The starting design was a 118-residue nanobody modelled against bacterial 2-amino-4-hydroxy-6-hydroxymethyldihydropteridine diphosphokinase, an enzyme of folate synthesis.

Starting binder: EVQLVESGGGLVQPGGSLRLSCAASDYISRFKATGWYRQAPGKGREFVAAIRNSGITYYADSVKGRFTISRDNSKNTVYLQMNSLRAEDTAVYYCAATKGGSGGFDYWGQGTQVTVSS

Target: MIFIGLGSSVGDAQAYFDQAQKLLKISSIEVLQQSKPLRNPPQGGVAKNEFTNAVWEIAFPETKWEKINWILLPKWRREKLKALKLLKILQSCENVCARSREKRWDDRTLDLDILMFHAIRINSHHLTIPHPLIPERNFVLLPWQELVDKNFEIPKFGKISDLIQRLND

Structure prediction before any mutation:
Amino acid sequence: MIFIGLGSSVGDAQAYFDQAQKLLKISSIEVLQQSKPLRNPPQGGVAKNEFTNAVWEIAFPETKWEKINWILLPKWRREKLKALKLLKILQSCENVCARSREKRWDDRTLDLDILMFHAIRINSHHLTIPHPLIPERNFVLLPWQELVDKNFEIPKFGKISDLIQRLND
Amino acid sequence: EVQLVESGGGLVQPGGSLRLSCAASDYISRFKATGWYRQAPGKGREFVAAIRNSGITYYADSVKGRFTISRDNSKNTVYLQMNSLRAEDTAVYYCAATKGGSGGFDYWGQGTQVTVSS
């Protein structure tokens, strides 16, 4: 199971989410499930815009070329390579959205984050998986809970229901 | 824990230049963006500049053409080159970084003082 987080601070977040889905499909990434968008008030003392968040479950199967070239690699290495490719694709989607809009910092068009990539853990120069801020973010956990059972286990962090309970305390 | 440490502040004459540095205890390539904010006495923090991991840059209108944000992943450092400094640029300058997903920044430095005075 692969989960990504989405965020947008402009008024039509759904338009940017729809654009993200189109761009992901070009890279052979299918969206399996989508949470409802969650609207959040401006965060902290410096953000001025409402922020909209969602969580998607995606499929990112190996290509024919990858199956051939990775045939001798263990599953965990193939999954790490796929996660790094996913990171590059997500960054490309963000850049496309950013270049097509007004260049004010507060007009953040699209953020795409890898939350979880199967059961793997990554701690590289470019990527930490599972996303390190999952336990601190109700705007990630609440949309995510719509897609999974309350007993769903997030690698490293445990049950999603326990994480949500902790934030409500 | 992620720490950000600013350096390079000081006293400079109007029209002068300074270069601020922000050293991170985590790899800056893990952040979606790093940026600079400033706070003058009696005022709120205001946005100065930001750089996305992609290299796309953003500037406040008040600093466009005078300030340049850049980064060096090999030194794990983000820079703010400040040219043509004015008295109104006097402030404490804060480095900030985000891992994305919200409209704000997750990490902040302690700040470095920049004073523009004759």

Residues are numbered sequentially along each chain, not by an antibody scheme. Binding was never measured, and every structure and outcome here is a computed prediction.

In CDR1, binder Y27, S29 and R30 lay along target residues N123 to H126, while binder K32 formed salt bridges with target E94 and D113. CDR2 met target N95, and binder A33, F47, A50, Y58 and F105 surrounded target W105. The glycine-rich CDR3 reached target N53, D111, L133, R137 and F139, and several framework side chains covered target V46.

## Round 1: G104D

The CDR3 mutation G104D was predicted to bind better than the starting design and became the parent. Glycine had only grazed target A47. Aspartate settled against target G45 and A47 and hydrogen-bonded to the backbone of V46 and A47, probably anchoring CDR3 to that loop.

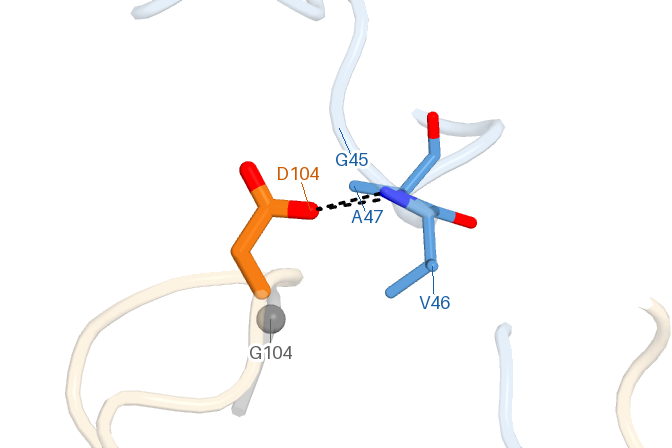
G104D beside target G45, V46 and A47, with the old side chain in gray, the new one in orange and target residues in blue. Only one of the repeated predictions is pictured each time, with dashes for its possible hydrogen bonds; only those that persist from model to model count as bonds in the text.

## Round 2: A33Y

Adding A33Y in CDR1 strengthened the modelled interaction. Alanine had touched only target W105. Tyrosine kept that contact, extended to target R108 and hydrogen-bonded to target D111, apparently filling unused space. Nearby, binder R52 exchanged a like-charge approach to target R108 for a salt bridge with target E94. The parent now carried G104D and A33Y.

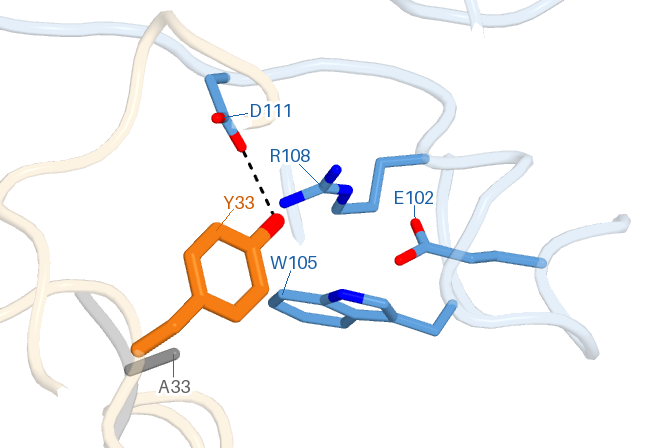
A33Y with target E102, W105, R108 and D111.

## Round 3: D104Q

D104Q ranked worse than the parent and was dropped. Glutamine hydrogen-bonded to the backbone of target Q43 but gave up the aspartate's hold on target G45 to A47. A neutral amide may suit that stretch of backbone less well than a carboxylate.

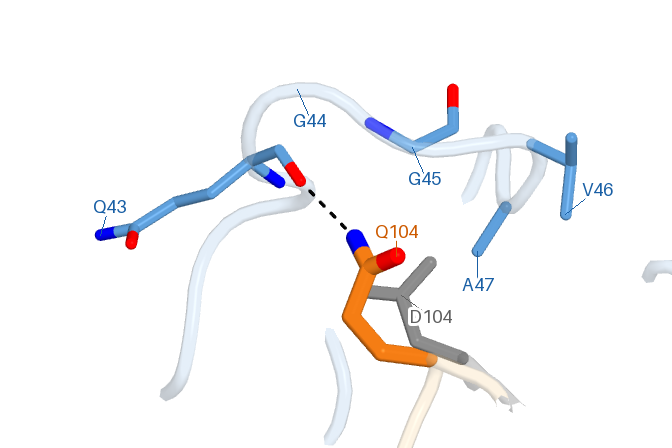
D104Q along target residues Q43 to A47.

## Round 4: R52I

In CDR2, R52I was predicted to be damaging, so arginine stayed. It had formed salt bridges with target E94, E102 and D111 and a hydrogen bond to the backbone of target L110. Isoleucine found no lasting contact, suggesting that this acidic patch needs a long, positive side chain.

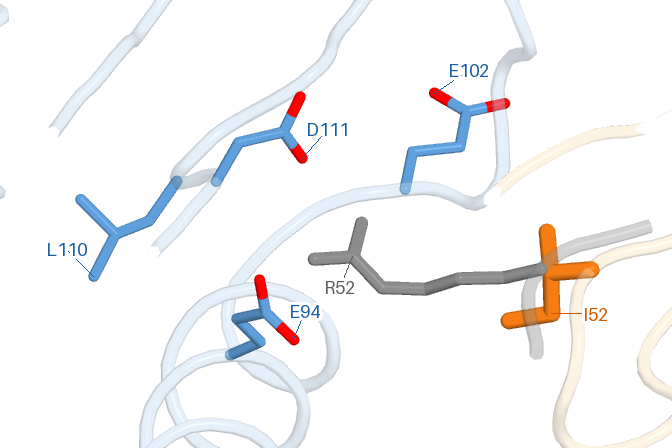
R52I with target E94, E102, L110 and D111.

## Round 5: G103L

The modelled interaction became far weaker with G103L in CDR3, and the parent stood. Leucine touched target S9, A47, N49, F51 and R108, but the glycine's backbone hydrogen bond to R108 disappeared. A bulky side chain may have forced the loop out of its preferred shape.

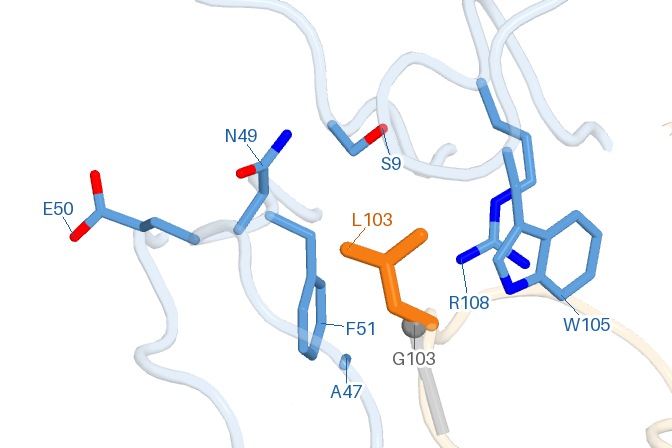
G103L among target S9, A47, N49, F51 and R108.

## Round 6: D104Y

D104Y was predicted to bind worse and was not kept. The ring lay against target F139 instead of the target G45 to A47 loop, and binder G103 lost its backbone bond to target R108. Aromatic contact seemed a poor exchange for the lost hydrogen bonds.

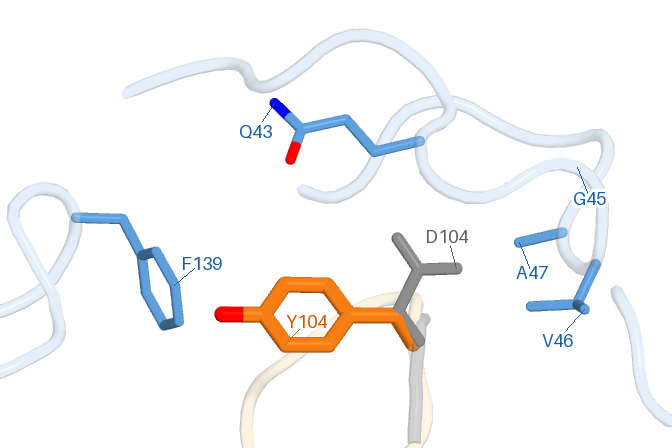
D104Y with target G45, V46, A47 and F139.

## Round 7: Y27H

The CDR1 mutation Y27H ranked worse, leaving the parent unchanged. Both rings rested on target H125, and the only loss elsewhere was binder Y33's packing against target D111. The contacts did not clearly explain the result.

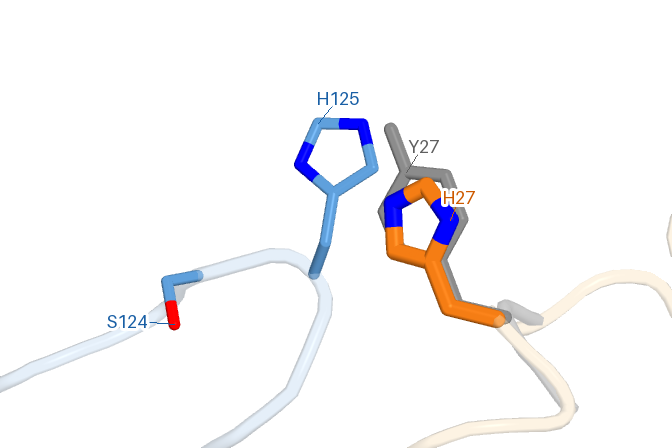
Y27H next to target S124 and H125.

## Round 8: D104E

D104E was predicted to be tolerated, ranking about level with the parent, which kept aspartate. Glutamate reproduced the contacts with target G45 and A47 and the hydrogen bonds to the backbone of target V46 and A47. Since the similarly sized glutamine had not, charge appeared to matter more than length.

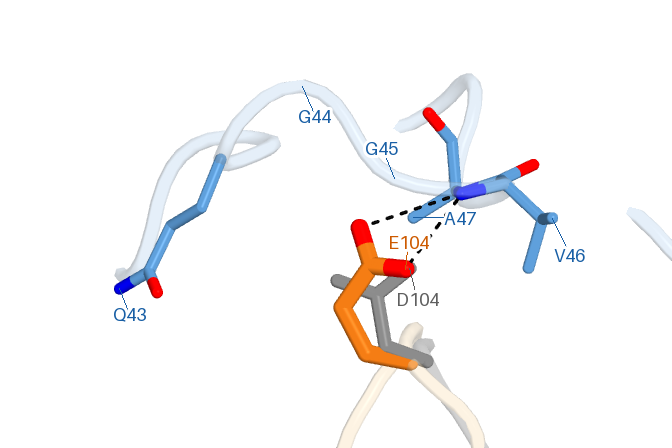
D104E along target residues Q43 to A47.

## Round 9: S102N

S102N in CDR3 weakened the modelled interaction and was set aside. Asparagine retained serine's contact with target F139 and added target F51, while binder K32 no longer packed against target E94. The larger side chain may have shifted the surrounding fit.

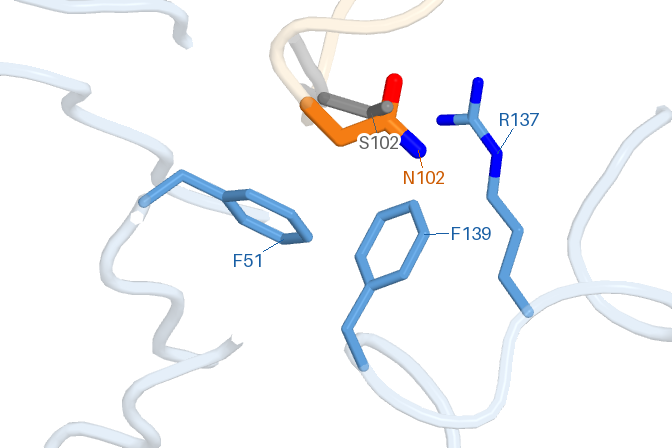
S102N with target F51, R137 and F139.

## Round 10: S102L

S102L also ranked below the parent, so serine remained. Leucine reached target G5 and L6 as well as F139, and its backbone hydrogen-bonded to target N53. However, binder Y58 lost its hydrogen bond to target E102, and binder K32 again lost packing with target E94. Taken with asparagine, this suggested that the position favors a small residue.

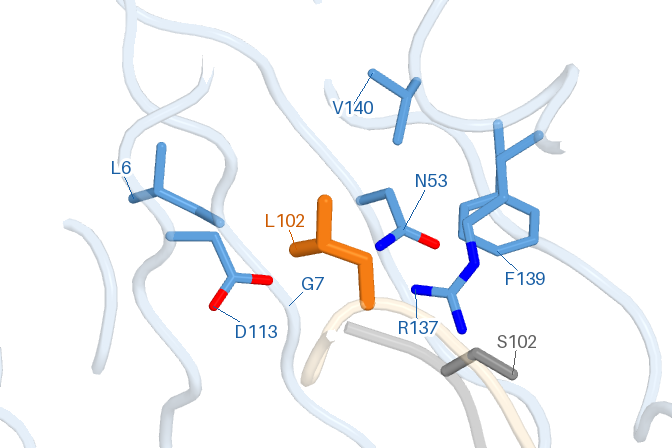
S102L among target L6, N53, D113 and F139.

## Round 11: Y33I

With Y33I, the design was predicted to bind far worse, and tyrosine was retained. Isoleucine still met target W105 and R108 but could not hydrogen-bond to target D111. Binder R52 lost its salt bridge to target E94 and again sat near target R108, as it had with alanine. Tyrosine therefore seemed to help organize the neighboring charges.

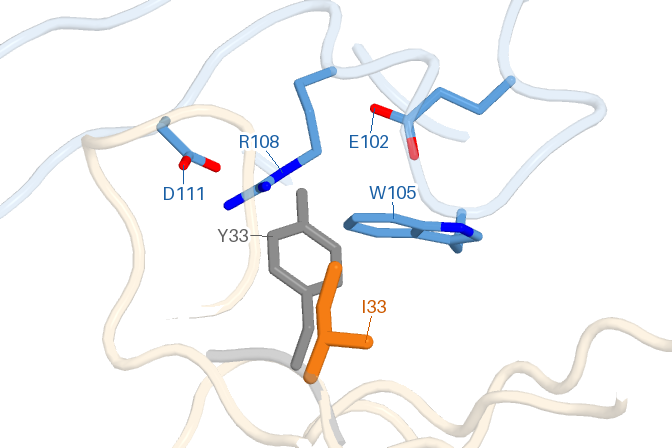
Y33I with target E102, W105, R108 and D111.

## Round 12: F105T

F105T in CDR3 was predicted to be severely damaging and was discarded. Phenylalanine had leaned on target W105, whereas threonine only brushed target V46. Binder Y58 also lost target W105, and binder Y33 lost target D111, so the ring probably supported the wider aromatic cluster.

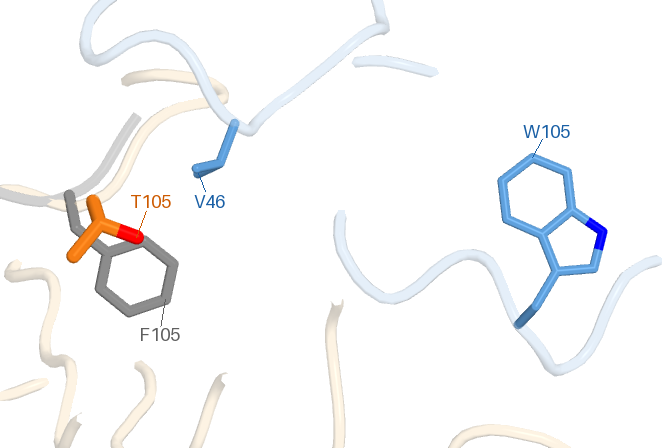
F105T with target V46 and W105.

## Round 13: D106G

The CDR3 mutation D106G ranked far worse and was not carried forward. Aspartate had rested against target L133 and formed a salt bridge with target R137. With glycine, the binder could not be placed reliably, so its contacts were uncertain. Loss of the charge pair and a looser loop were both plausible causes.

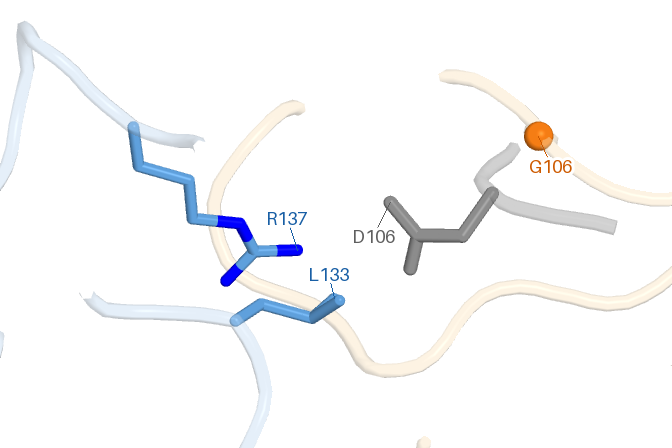
D106G with target L133 and R137.

## Round 14: D104S

The modelled interaction weakened with D104S, and the parent was unchanged. Serine held no persistent contact in place of the aspartate's bonds to the backbone of target V46 and A47. A short hydroxyl apparently could not stand in for a carboxylate.

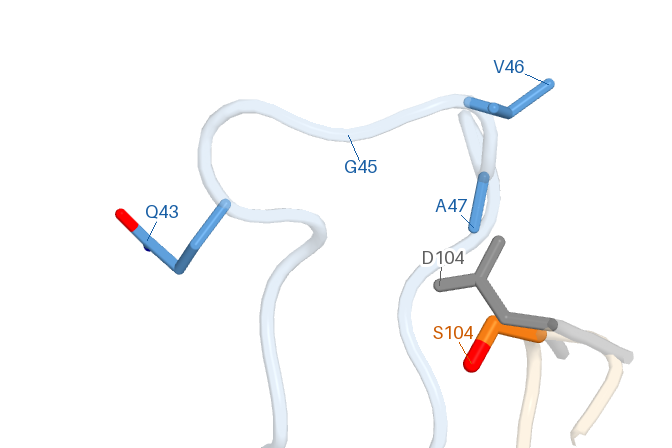
D104S beside target Q43, G45, V46 and A47.

## Round 15: Y107I

Y107I, at the end of CDR3, was predicted to bind worse and was dropped. Tyrosine had only skimmed target L133, and isoleucine made no stable contact. Hydrogen bonds from binder G103 to target R108 and from binder Y58 to target E102 vanished, hinting that the tyrosine supported the interface indirectly.

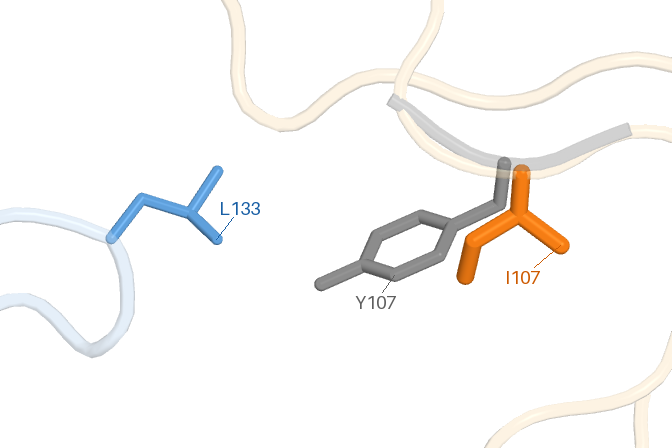
Y107I near target L133.

## Round 16: R30E

The CDR1 charge reversal R30E ranked worse, so arginine was kept. It had touched target H125 and hydrogen-bonded to target N123 and the S124 backbone. Glutamate instead touched target H126 and bonded to target T128, which apparently did not compensate.

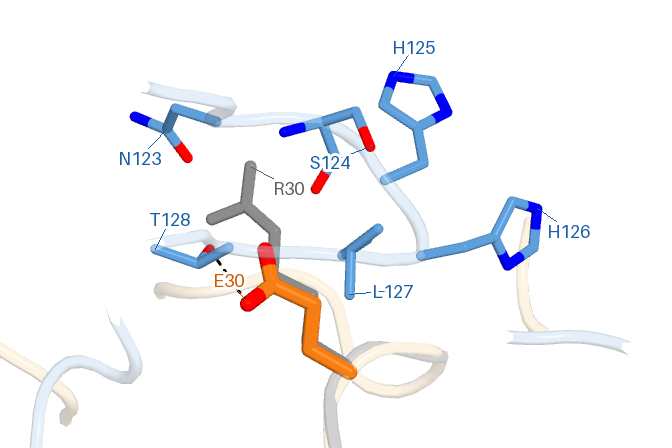
R30E along target residues N123 to T128.

## Round 17: G103D

G103D was predicted to be damaging and was not adopted. Aspartate contacted target A47 and F51, bonded to the backbone of target K48 and N49, and replaced the glycine's backbone bond to target R108 with a salt bridge. These favorable-looking contacts did not explain the outcome. As with leucine, the loop may have needed glycine's conformational freedom.

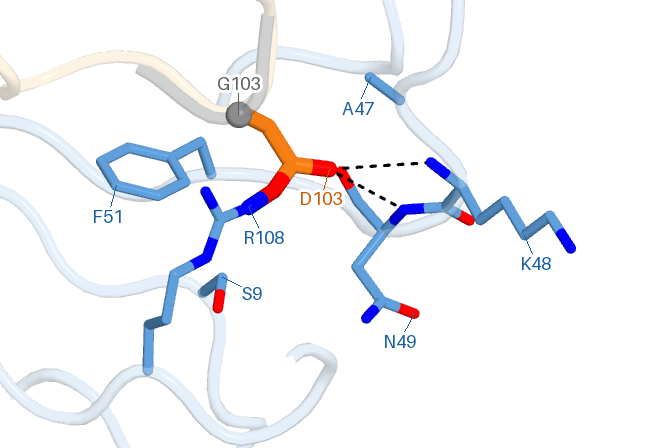
G103D among target A47, K48, N49, F51 and R108.

## Round 18: K99Y

K99Y in CDR3 was predicted to be advantageous and joined the parent. Tyrosine lay against target H131, P132 and L133, just as lysine had. Binder S29 gained contact with target H126, while binder D104 lost its packing against target G45 and A47. The contacts left the cause open, though a ring may cover this largely nonpolar patch better than a flexible, charged chain.

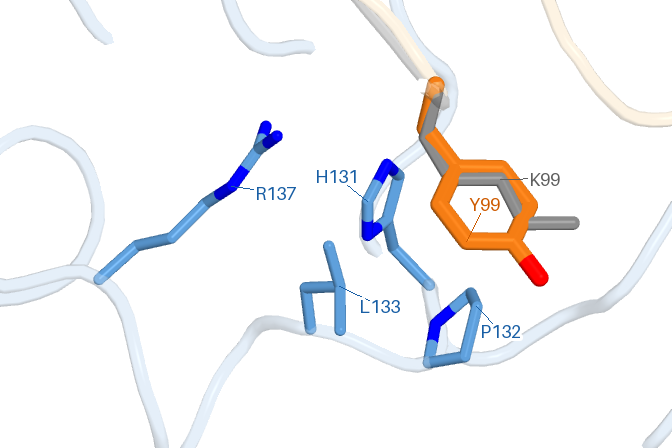
K99Y with target H131, P132, L133 and R137.

## The resulting design

The best design combined A33Y, K99Y and G104D. It ranked far better than the start, and its interface was predicted with confidence.

Final binder: EVQLVESGGGLVQPGGSLRLSCAASDYISRFKYTGWYRQAPGKGREFVAAIRNSGITYYADSVKGRFTISRDNSKNTVYLQMNSLRAEDTAVYYCAATYGGSGDFDYWGQGTQVTVSS

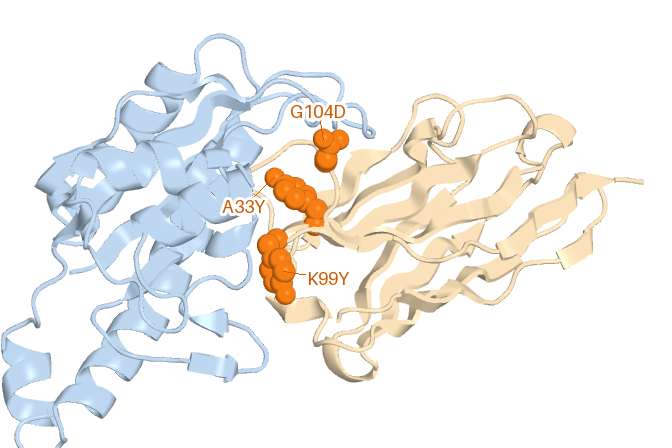
The whole final complex, with the target in pale blue, the binder in pale orange and the side chains that differ from the start as orange spheres.

## What the predictions favor

Against this target, the predictions favor aromatic binder residues around target W105, especially F105 and a Y33 whose hydroxyl can reach target D111. They also prefer tyrosine at binder position 99, against target H131 to L133, and at binder positions 27 and 107.

The favored polar anchors are binder R52 facing target E94 and D111, binder D106 paired with target R137, and binder R30 bonded to target N123 and S124. Binder position 104 does best with aspartate or glutamate for the backbone of target V46 and A47. Binder K32 bridges target E94 and D113 in both the starting and final models, although it was never mutated.

The models argue against swapping these rings for smaller side chains, removing or reversing the anchoring charges, or enlarging binder S102 and G103. At those two CDR3 positions, every larger residue tried touched more of the target and was still predicted to bind worse.